# Editing a nanobody against a bacterial DUF2007 protein

The target was a bacterial DUF2007 domain-containing protein, possibly a single domain of it, and the binder was a nanobody (VHH).

Target sequence: MSELVLIKNFPNRAFAEQAQKVLEARQIPSVLKSPDTGIFGTSSVSVASGVDLYVDEENSQKAAELLNALYDGI

Starting design: QVQLVETGGGLVQAGGSLRLSCAASGRSISTYDIAWFRQAPGTEREFVALIKDDGGTLYADSVKGRFVISRDNDKNMAYLQMNSLKSEDTAIYYCGAFRWVRDPYTGRTHLEAYWGQGTQVTVSS

Predicted complex (target, then binder):
């Protein structure tokens, strides 16, 4: 029984995919949500605002701590 | 406390190679994951490479096949071998160490993380 929780928004898919790989290396599965409507570039909502990264609720605390430390922790 | 110092940065021609070192002090890095990130002016930080405490590695797609991360726990060092350098690799490179630590009083897990000051790598055409 899992519920996906938004952890972080990335400026583009390349950054989001790298974060996803880092989470996977620590055994935290994640899902990227970026509308791929595919209708000749027409988007419903979030395409221009970047790519959202979601994790299962049970992993949300660990994922947030890790990504904040790596991407915001200088 | 862990203190990290990056060295080995500098100016190198495209196609060249450079080896960055991350020297740790204060505590052994044997239980830490080590990561390299980089940041060019006016951009967000970019993941480069990570080596886990068990030796497993992960690379950004932009560097895979060109960069090799390694660690030497006996010397308390980590390294980033950078080959086939491109102008796009120009950035300040940061070494970080992190691990999960359990608080014995609350049982909660906290991320312990440390970063170095960075070393400049400049790749000229």
């Amino acid at each position: 029984m899992s519920e996906l929780v938004l952890i972080k928004n990335f400026p583009n898919r390349a950054f989001a995919e790298q974060a996803q790989k880092v989470l996977e290396a620590r055994q935290i599965p994640s899902v990227l949500k970026s509308p791929d409507t595919g209708i000749f570039g027409t988007s419903s909502v979030s395409v221009a605002s970047g790519v959202d990264l979601y994790v299962d609720e049970e992993n949300s605390q660990k994922a947030a701590e890790l990504l904040n430390a790596l991407y915001d922790g200088i | 406390q862990v203190q990290l110092v990056e060295t080995g940065g500098g100016l190198v021609q495209a196609g060249g190679s450079l080896r960055l070192s991350c020297a740790a002090s204060g505590r052994s890095i044997s239980t830490y994951d080590i990561a390299w990130f980089r940041q060019a002016p006016g951009t967000e930080r970019e993941f480069v490479a990570l080596i886990k405490d068990d030796g497993g590695t992960l690379y950004a797609d932009s560097v895979k096949g060109r960069f090799v991360i390694s660690r030497d726990n006996d010397k308390n060092m980590a390294y980033l071998q950078m080959n086939s350098l491109k102008s796009e690799d120009t950035a300040i490179y940061y070494c970080g160490a992190f691990r999960w630590v359990r608080d014995p009083y609350t049982g909660r897990t906290h991320l312990e993380a440390y970063w170095g000051q960075g070393t400049q790598v400049t790749v000229s055409s």

Residues are numbered sequentially along each chain, not by an antibody scheme. All structures and effects on binding described here were computed, and none came from an experiment.

The starting design met two helical stretches of the target, largely through its framework. On the first, binder Phe47, Leu58 and Ala60 covered target Gln18, Lys21 and Val22. Binder Asp33 and Asp61 formed salt bridges with target Arg26 and Lys21, respectively. On the second, CDR3 residues Phe98, Trp100 and Leu111 lay along target Lys62, Glu65, Leu66 and Leu70. Framework Phe37, Arg45, Tyr94 and Trp115 gathered around the target's hydrophobic end, at Leu70, Tyr71 and Ile74.

Each variant edited the binder and was compared with the working design, the best one up to that point.

## 1. W100F

W100F was predicted to strengthen binding. In CDR3, Trp100 had rested against target Lys62 and Glu65, whereas Phe100 kept only Lys62. A lost contact does not explain a gain, although the smaller ring may have fitted more easily beside the helix. This variant became the working design.

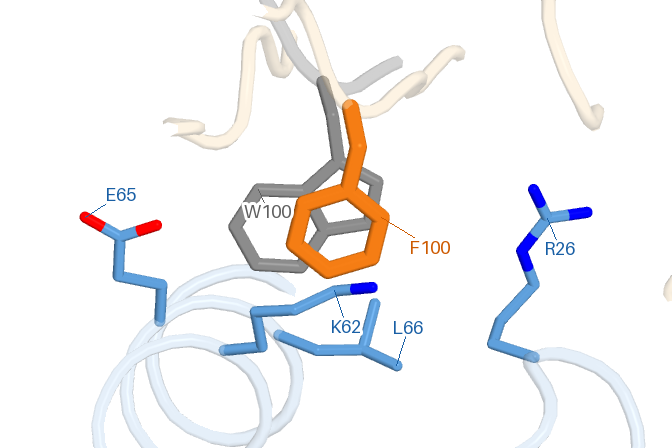
W100F near target Arg26, Lys62, Glu65 and Leu66, with the old side chain gray, the new one orange and target residues blue. Only one of the repeated predictions is pictured each time, with dashes for its possible hydrogen bonds; a bond that most other predictions lack is treated as absent in the text.

## 2. L58D + V101G + D103G + H110S

With L58D + V101G + D103G + H110S, computed binding went down. In CDR2, Asp58 formed a salt bridge with target Lys21 but gave up the leucine's contact with Val22. CDR3 positions 101 and 103 had no lasting contact before or after, and 110 only grazed target Glu65. New hydrogen bonds from binder Glu46 and Phe47 to target Gln18 did not make up the difference. Lost nonpolar contact or a loop loosened by glycines could have been responsible. The edits were dropped.

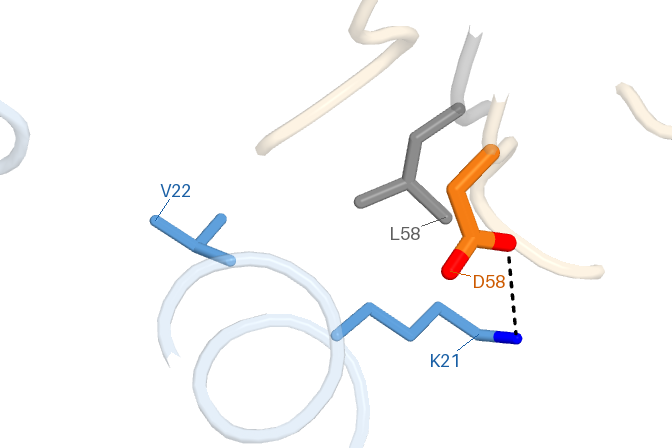
L58D beside target Lys21 and Val22.

## 3. L58K

L58K was predicted to weaken binding greatly. Leu58 had lain against target Lys21 and Val22, and with lysine there the complex could not be modelled reliably. In this background, the edit may have traded a useful nonpolar contact for a positive charge near Lys21, but there were no dependable new contacts to check. Leu58 stayed.

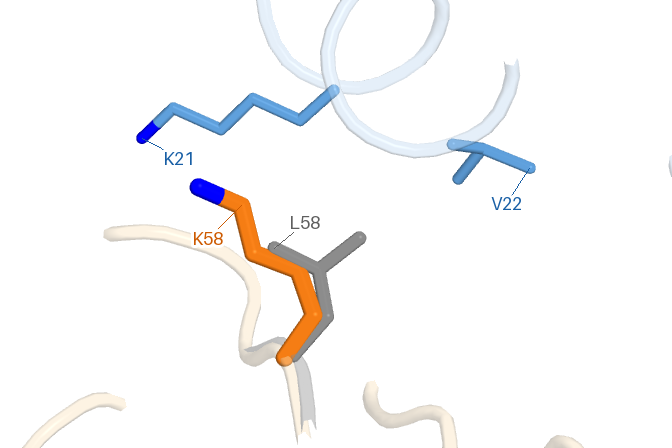
L58K near target Lys21 and Val22, with the variant laid onto the earlier design's pose.

## 4. D33L + Y59L + F100L + A113V

The combination D33L + Y59L + F100L + A113V was computed to be highly unfavorable. No trustworthy binding geometry emerged. The edits removed the CDR1 carboxylate paired with target Arg26 and the ring against target Lys62, while positions 59 and 113 had only skimmed target Gln18 and Ala69. The salt bridge was a plausible loss, though no edit could be blamed individually. None was kept.

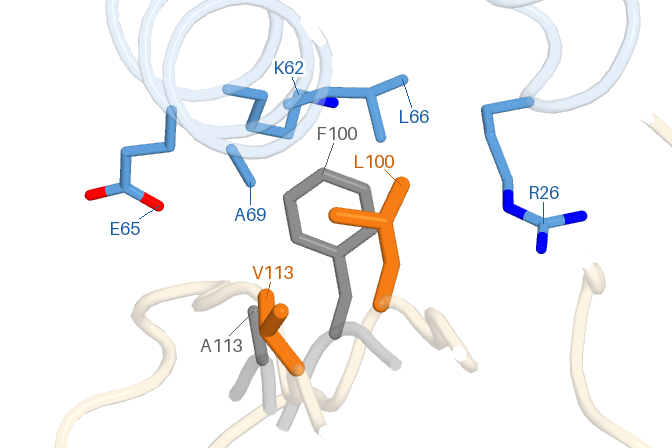
F100L and A113V with target Arg26, Lys62, Glu65, Leu66 and Ala69.

## 5. F98Y

Computed binding went up with F98Y. Like the phenylalanine, CDR3 Tyr98 sat against target Leu66 and Leu70, and its hydroxyl showed no hydrogen bond to the target. The differences lay elsewhere: binder Leu50 reached target Val22, Asp53 formed a salt bridge with Arg26, and Phe100 met Leu66. Tyrosine may have settled the surrounding interface while preserving the aromatic cover over the leucines. The edit entered the working design.

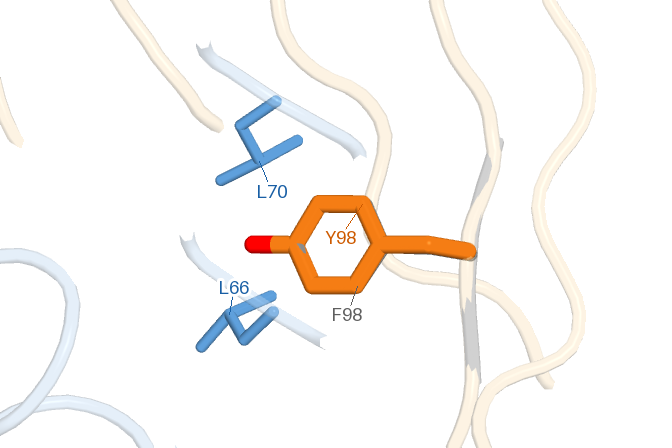
F98Y against target Leu66 and Leu70.

## 6. S28T

S28T left computed binding essentially unchanged. Neither serine nor threonine at this CDR1 position held a contact with the target, so the extra methyl group had little to act on. A hydrogen bond appeared between binder Arg108 and target Gln61 without evident benefit. Ser28 was retained.

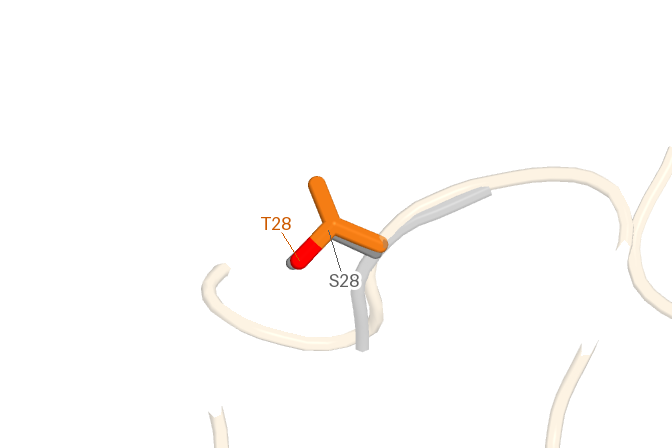
S28T, with no target residue close enough to be drawn.

## 7. D33Y + L58Q + R108Y + T109H

The variant D33Y + L58Q + R108Y + T109H was predicted to bind far more weakly. Its placement on the target was too uncertain to read. Asp33 had paired with target Arg26, Leu58 had covered Lys21 and Val22, and the backbone of Thr109 had bonded to Gln61; Arg108 had no stable partner. Losing a charge pair and a nonpolar contact together may have been too much. The set was discarded.

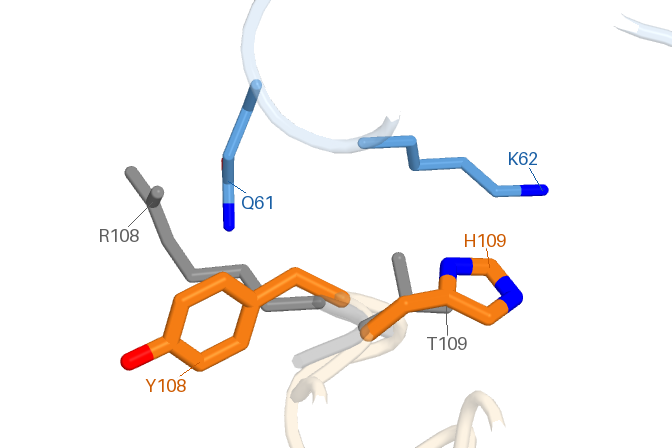
T109H and R108Y near target Gln61 and Lys62, with the variant laid onto the earlier design's pose.

## 8. K52L

K52L was computed to be about neutral. In CDR2, Lys52 had touched target Ala25 and hydrogen-bonded to its backbone, but had also placed a positive charge near Arg26. Leucine kept the nonpolar contact and shed both the bond and the repulsion, which may have roughly cancelled. The working design kept Lys52.

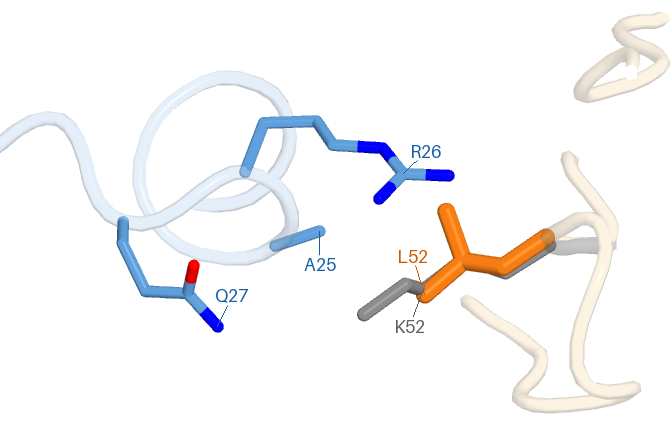
K52L beside target Ala25, Arg26 and Gln27.

## 9. Y105S

Computed binding hardly moved with Y105S. This CDR3 position had no persistent target contact as either tyrosine or serine, consistent with a large ring being dispensable there. The edit was not adopted.

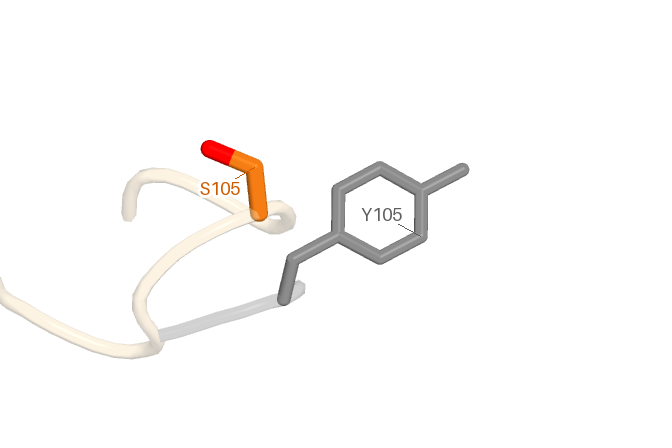
Y105S, with no target residue near enough to be shown.

## 10. K52A

K52A was predicted to weaken binding sharply. Alanine lost both the hydrogen bond and the side-chain contact with target Ala25 and only brushed Arg26. Binder Leu50 also came away from target Val22. Since leucine had been tolerated, position 52 seemed to need enough bulk to reach Ala25 more than it needed a charge. Lys52 again remained.

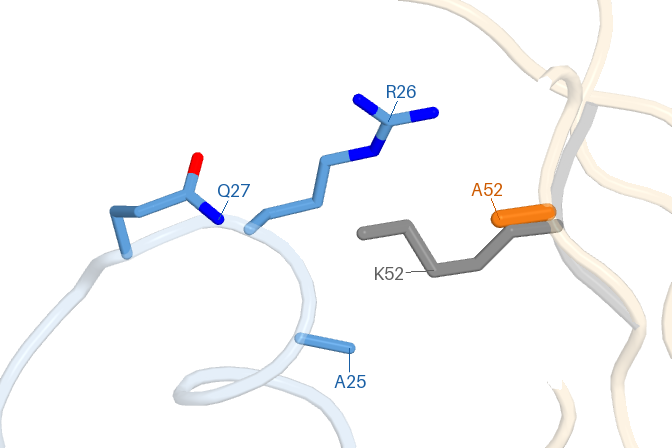
K52A beside target Ala25, Arg26 and Gln27.

## 11. Y98F + F100Y + H110F + L111W

Computed binding fell steeply with Y98F + F100Y + H110F + L111W. Trp111 reached target Arg26 and Lys62 as well as Glu65 and Leu66, exchanging the backbone hydrogen bond to Glu65 for a bond to the Lys62 backbone. Phe98 still covered the target leucines, Tyr100 touched Lys62 but not Leu66, and Phe110 remained peripheral.

Meanwhile, binder Leu50, Lys52 and Asp53 lost contacts with target Val22, Ala25 and Arg26, respectively. The bulky tryptophan may have pushed CDR2 away, but reverting Tyr98 could also have contributed. The variant was set aside.

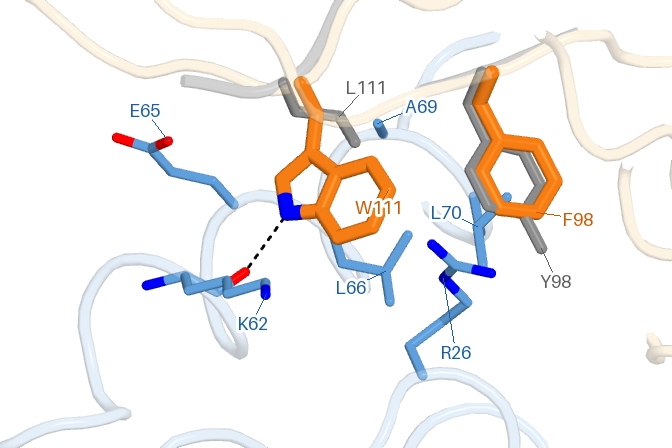
L111W and Y98F among target Arg26, Lys62, Glu65, Leu66, Ala69 and Leu70.

## 12. K52L + L58K + F100Y + P104S

The variant K52L + L58K + F100Y + P104S was predicted to bind more tightly. Leu52 stayed against target Ala25 without a like charge near Arg26. Lys58 lay along target Glu24 and Ala25, instead of Lys21 and Val22, and formed a salt bridge with Glu24. Tyr100 gave up target Leu66 but hydrogen-bonded to the Lys62 backbone, while position 104 still made no contact. Binder Glu46 also bonded to target Gln18, and Leu50 reached Ala25, though Asp61 came near the like-charged Glu17.

L58K alone had been computed to be very unfavorable in an earlier background, so context mattered. Removing the nearby charge of Lys52 may have helped accommodate it, but no variant isolated that pairing. All four edits were carried forward.

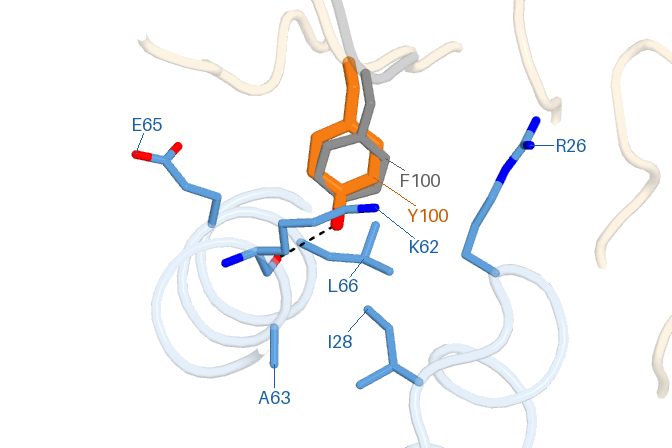
F100Y with target Arg26, Ile28, Lys62, Ala63, Glu65 and Leu66.

## 13. Y98F

The reversion Y98F was computed to be unfavorable. Phe98 still met target Leu66 and Leu70, but binder Leu50 lost Val22 and Ala25, and Lys58 no longer lay closely against Glu24. This mirrored variant 5 and supported the inference that the tyrosine helped seat CDR2 indirectly. Tyr98 was kept.

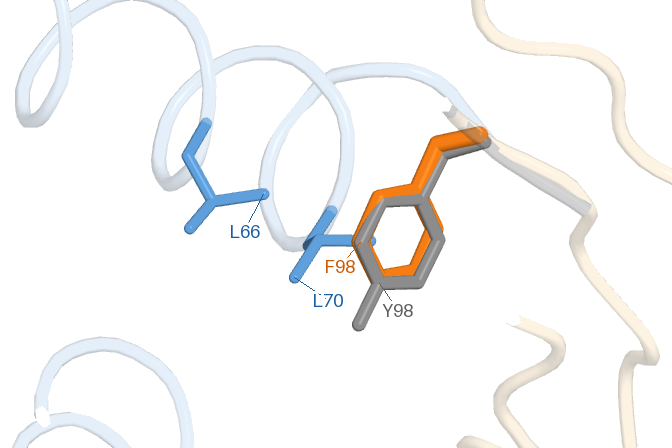
Y98F against target Leu66 and Leu70.

## 14. Y59S

Y59S made no clear difference to computed binding. Both side chains at this CDR2 position had only marginal contact with target Lys21, so the ring apparently contributed little. Binder Lys64 came near that same lysine without a noticeable penalty. The working design was unchanged.

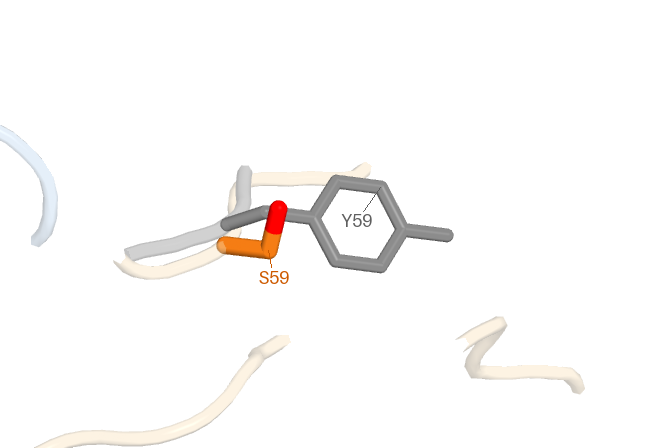
Y59S, with no target residue within drawing distance.

## 15. T109M

With T109M, the nanobody was predicted to bind about as tightly as before. Both residues hydrogen-bonded to target Gln61 through the CDR3 backbone, which probably explained why the side chain mattered little. Thr109 stayed.

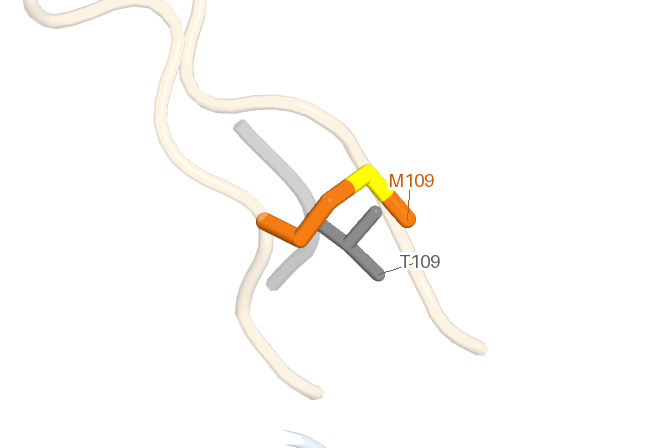
T109M, with no target residue close enough to appear.

## 16. D33T + K58R + Y98E + L111M

Together, D33T + K58R + Y98E + L111M were predicted to weaken binding severely. The complex had no dependable arrangement. Threonine could not replace the salt bridge to target Arg26, and glutamate put a charge where a ring had covered target Leu66 and Leu70. The milder edits altered the partner of target Glu24 and the leucine against Glu65, Leu66 and Ala69. Their separate effects were unknown, and all were dropped.

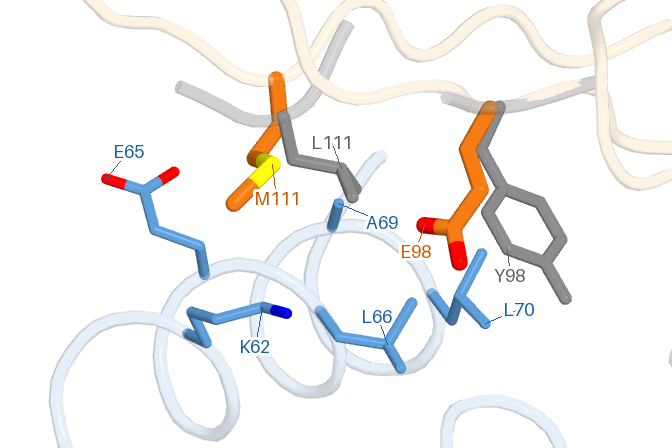
Y98E and L111M near target Lys62, Glu65, Leu66, Ala69 and Leu70, with the variant laid onto the earlier design's pose.

## The final design

Variant 12 was the best overall, carrying K52L + L58K + F98Y + W100Y + P104S relative to the start. Its interface was modelled with confidence, and it was predicted to bind far more tightly than the starting design.

Final sequence: QVQLVETGGGLVQAGGSLRLSCAASGRSISTYDIAWFRQAPGTEREFVALILDDGGTKYADSVKGRFVISRDNDKNMAYLQMNSLKSEDTAIYYCGAYRYVRDSYTGRTHLEAYWGQGTQVTVSS

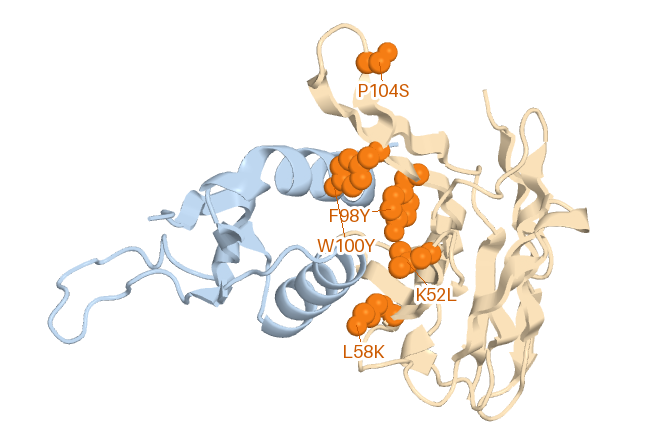
The whole final complex, with the target pale blue, the binder pale orange and side chains that differ from the start as orange spheres.

## What this target wants from a binder

The predictions favored aromatic cover over target Leu66 and Leu70, with tyrosine preferred to phenylalanine at binder position 98. Position 100 suited a single ring beside target Lys62, and Leu111 lay along Glu65, Leu66 and Ala69. Framework Phe37, Arg45, Phe47 and Trp115 supplied much of the remaining interface but were never edited.

On the other helical stretch, the predictions favored a side chain at 52 long enough to reach target Ala25, and acidic Asp33 and Asp53 facing Arg26. Every variant replacing Asp33 lost its reliable placement, though always alongside other edits. Lysine at 58 could pair with target Glu24, but was favored only in a combination that included Leu52.

The predictions argued against alanine at 52 and against introducing Lys58 on its own. Less certainly, they disfavored removing the acid at 33, putting a charge at 98 or placing tryptophan at 111. The side chains tried singly at 28, 59, 105 and 109 offered no computed gain.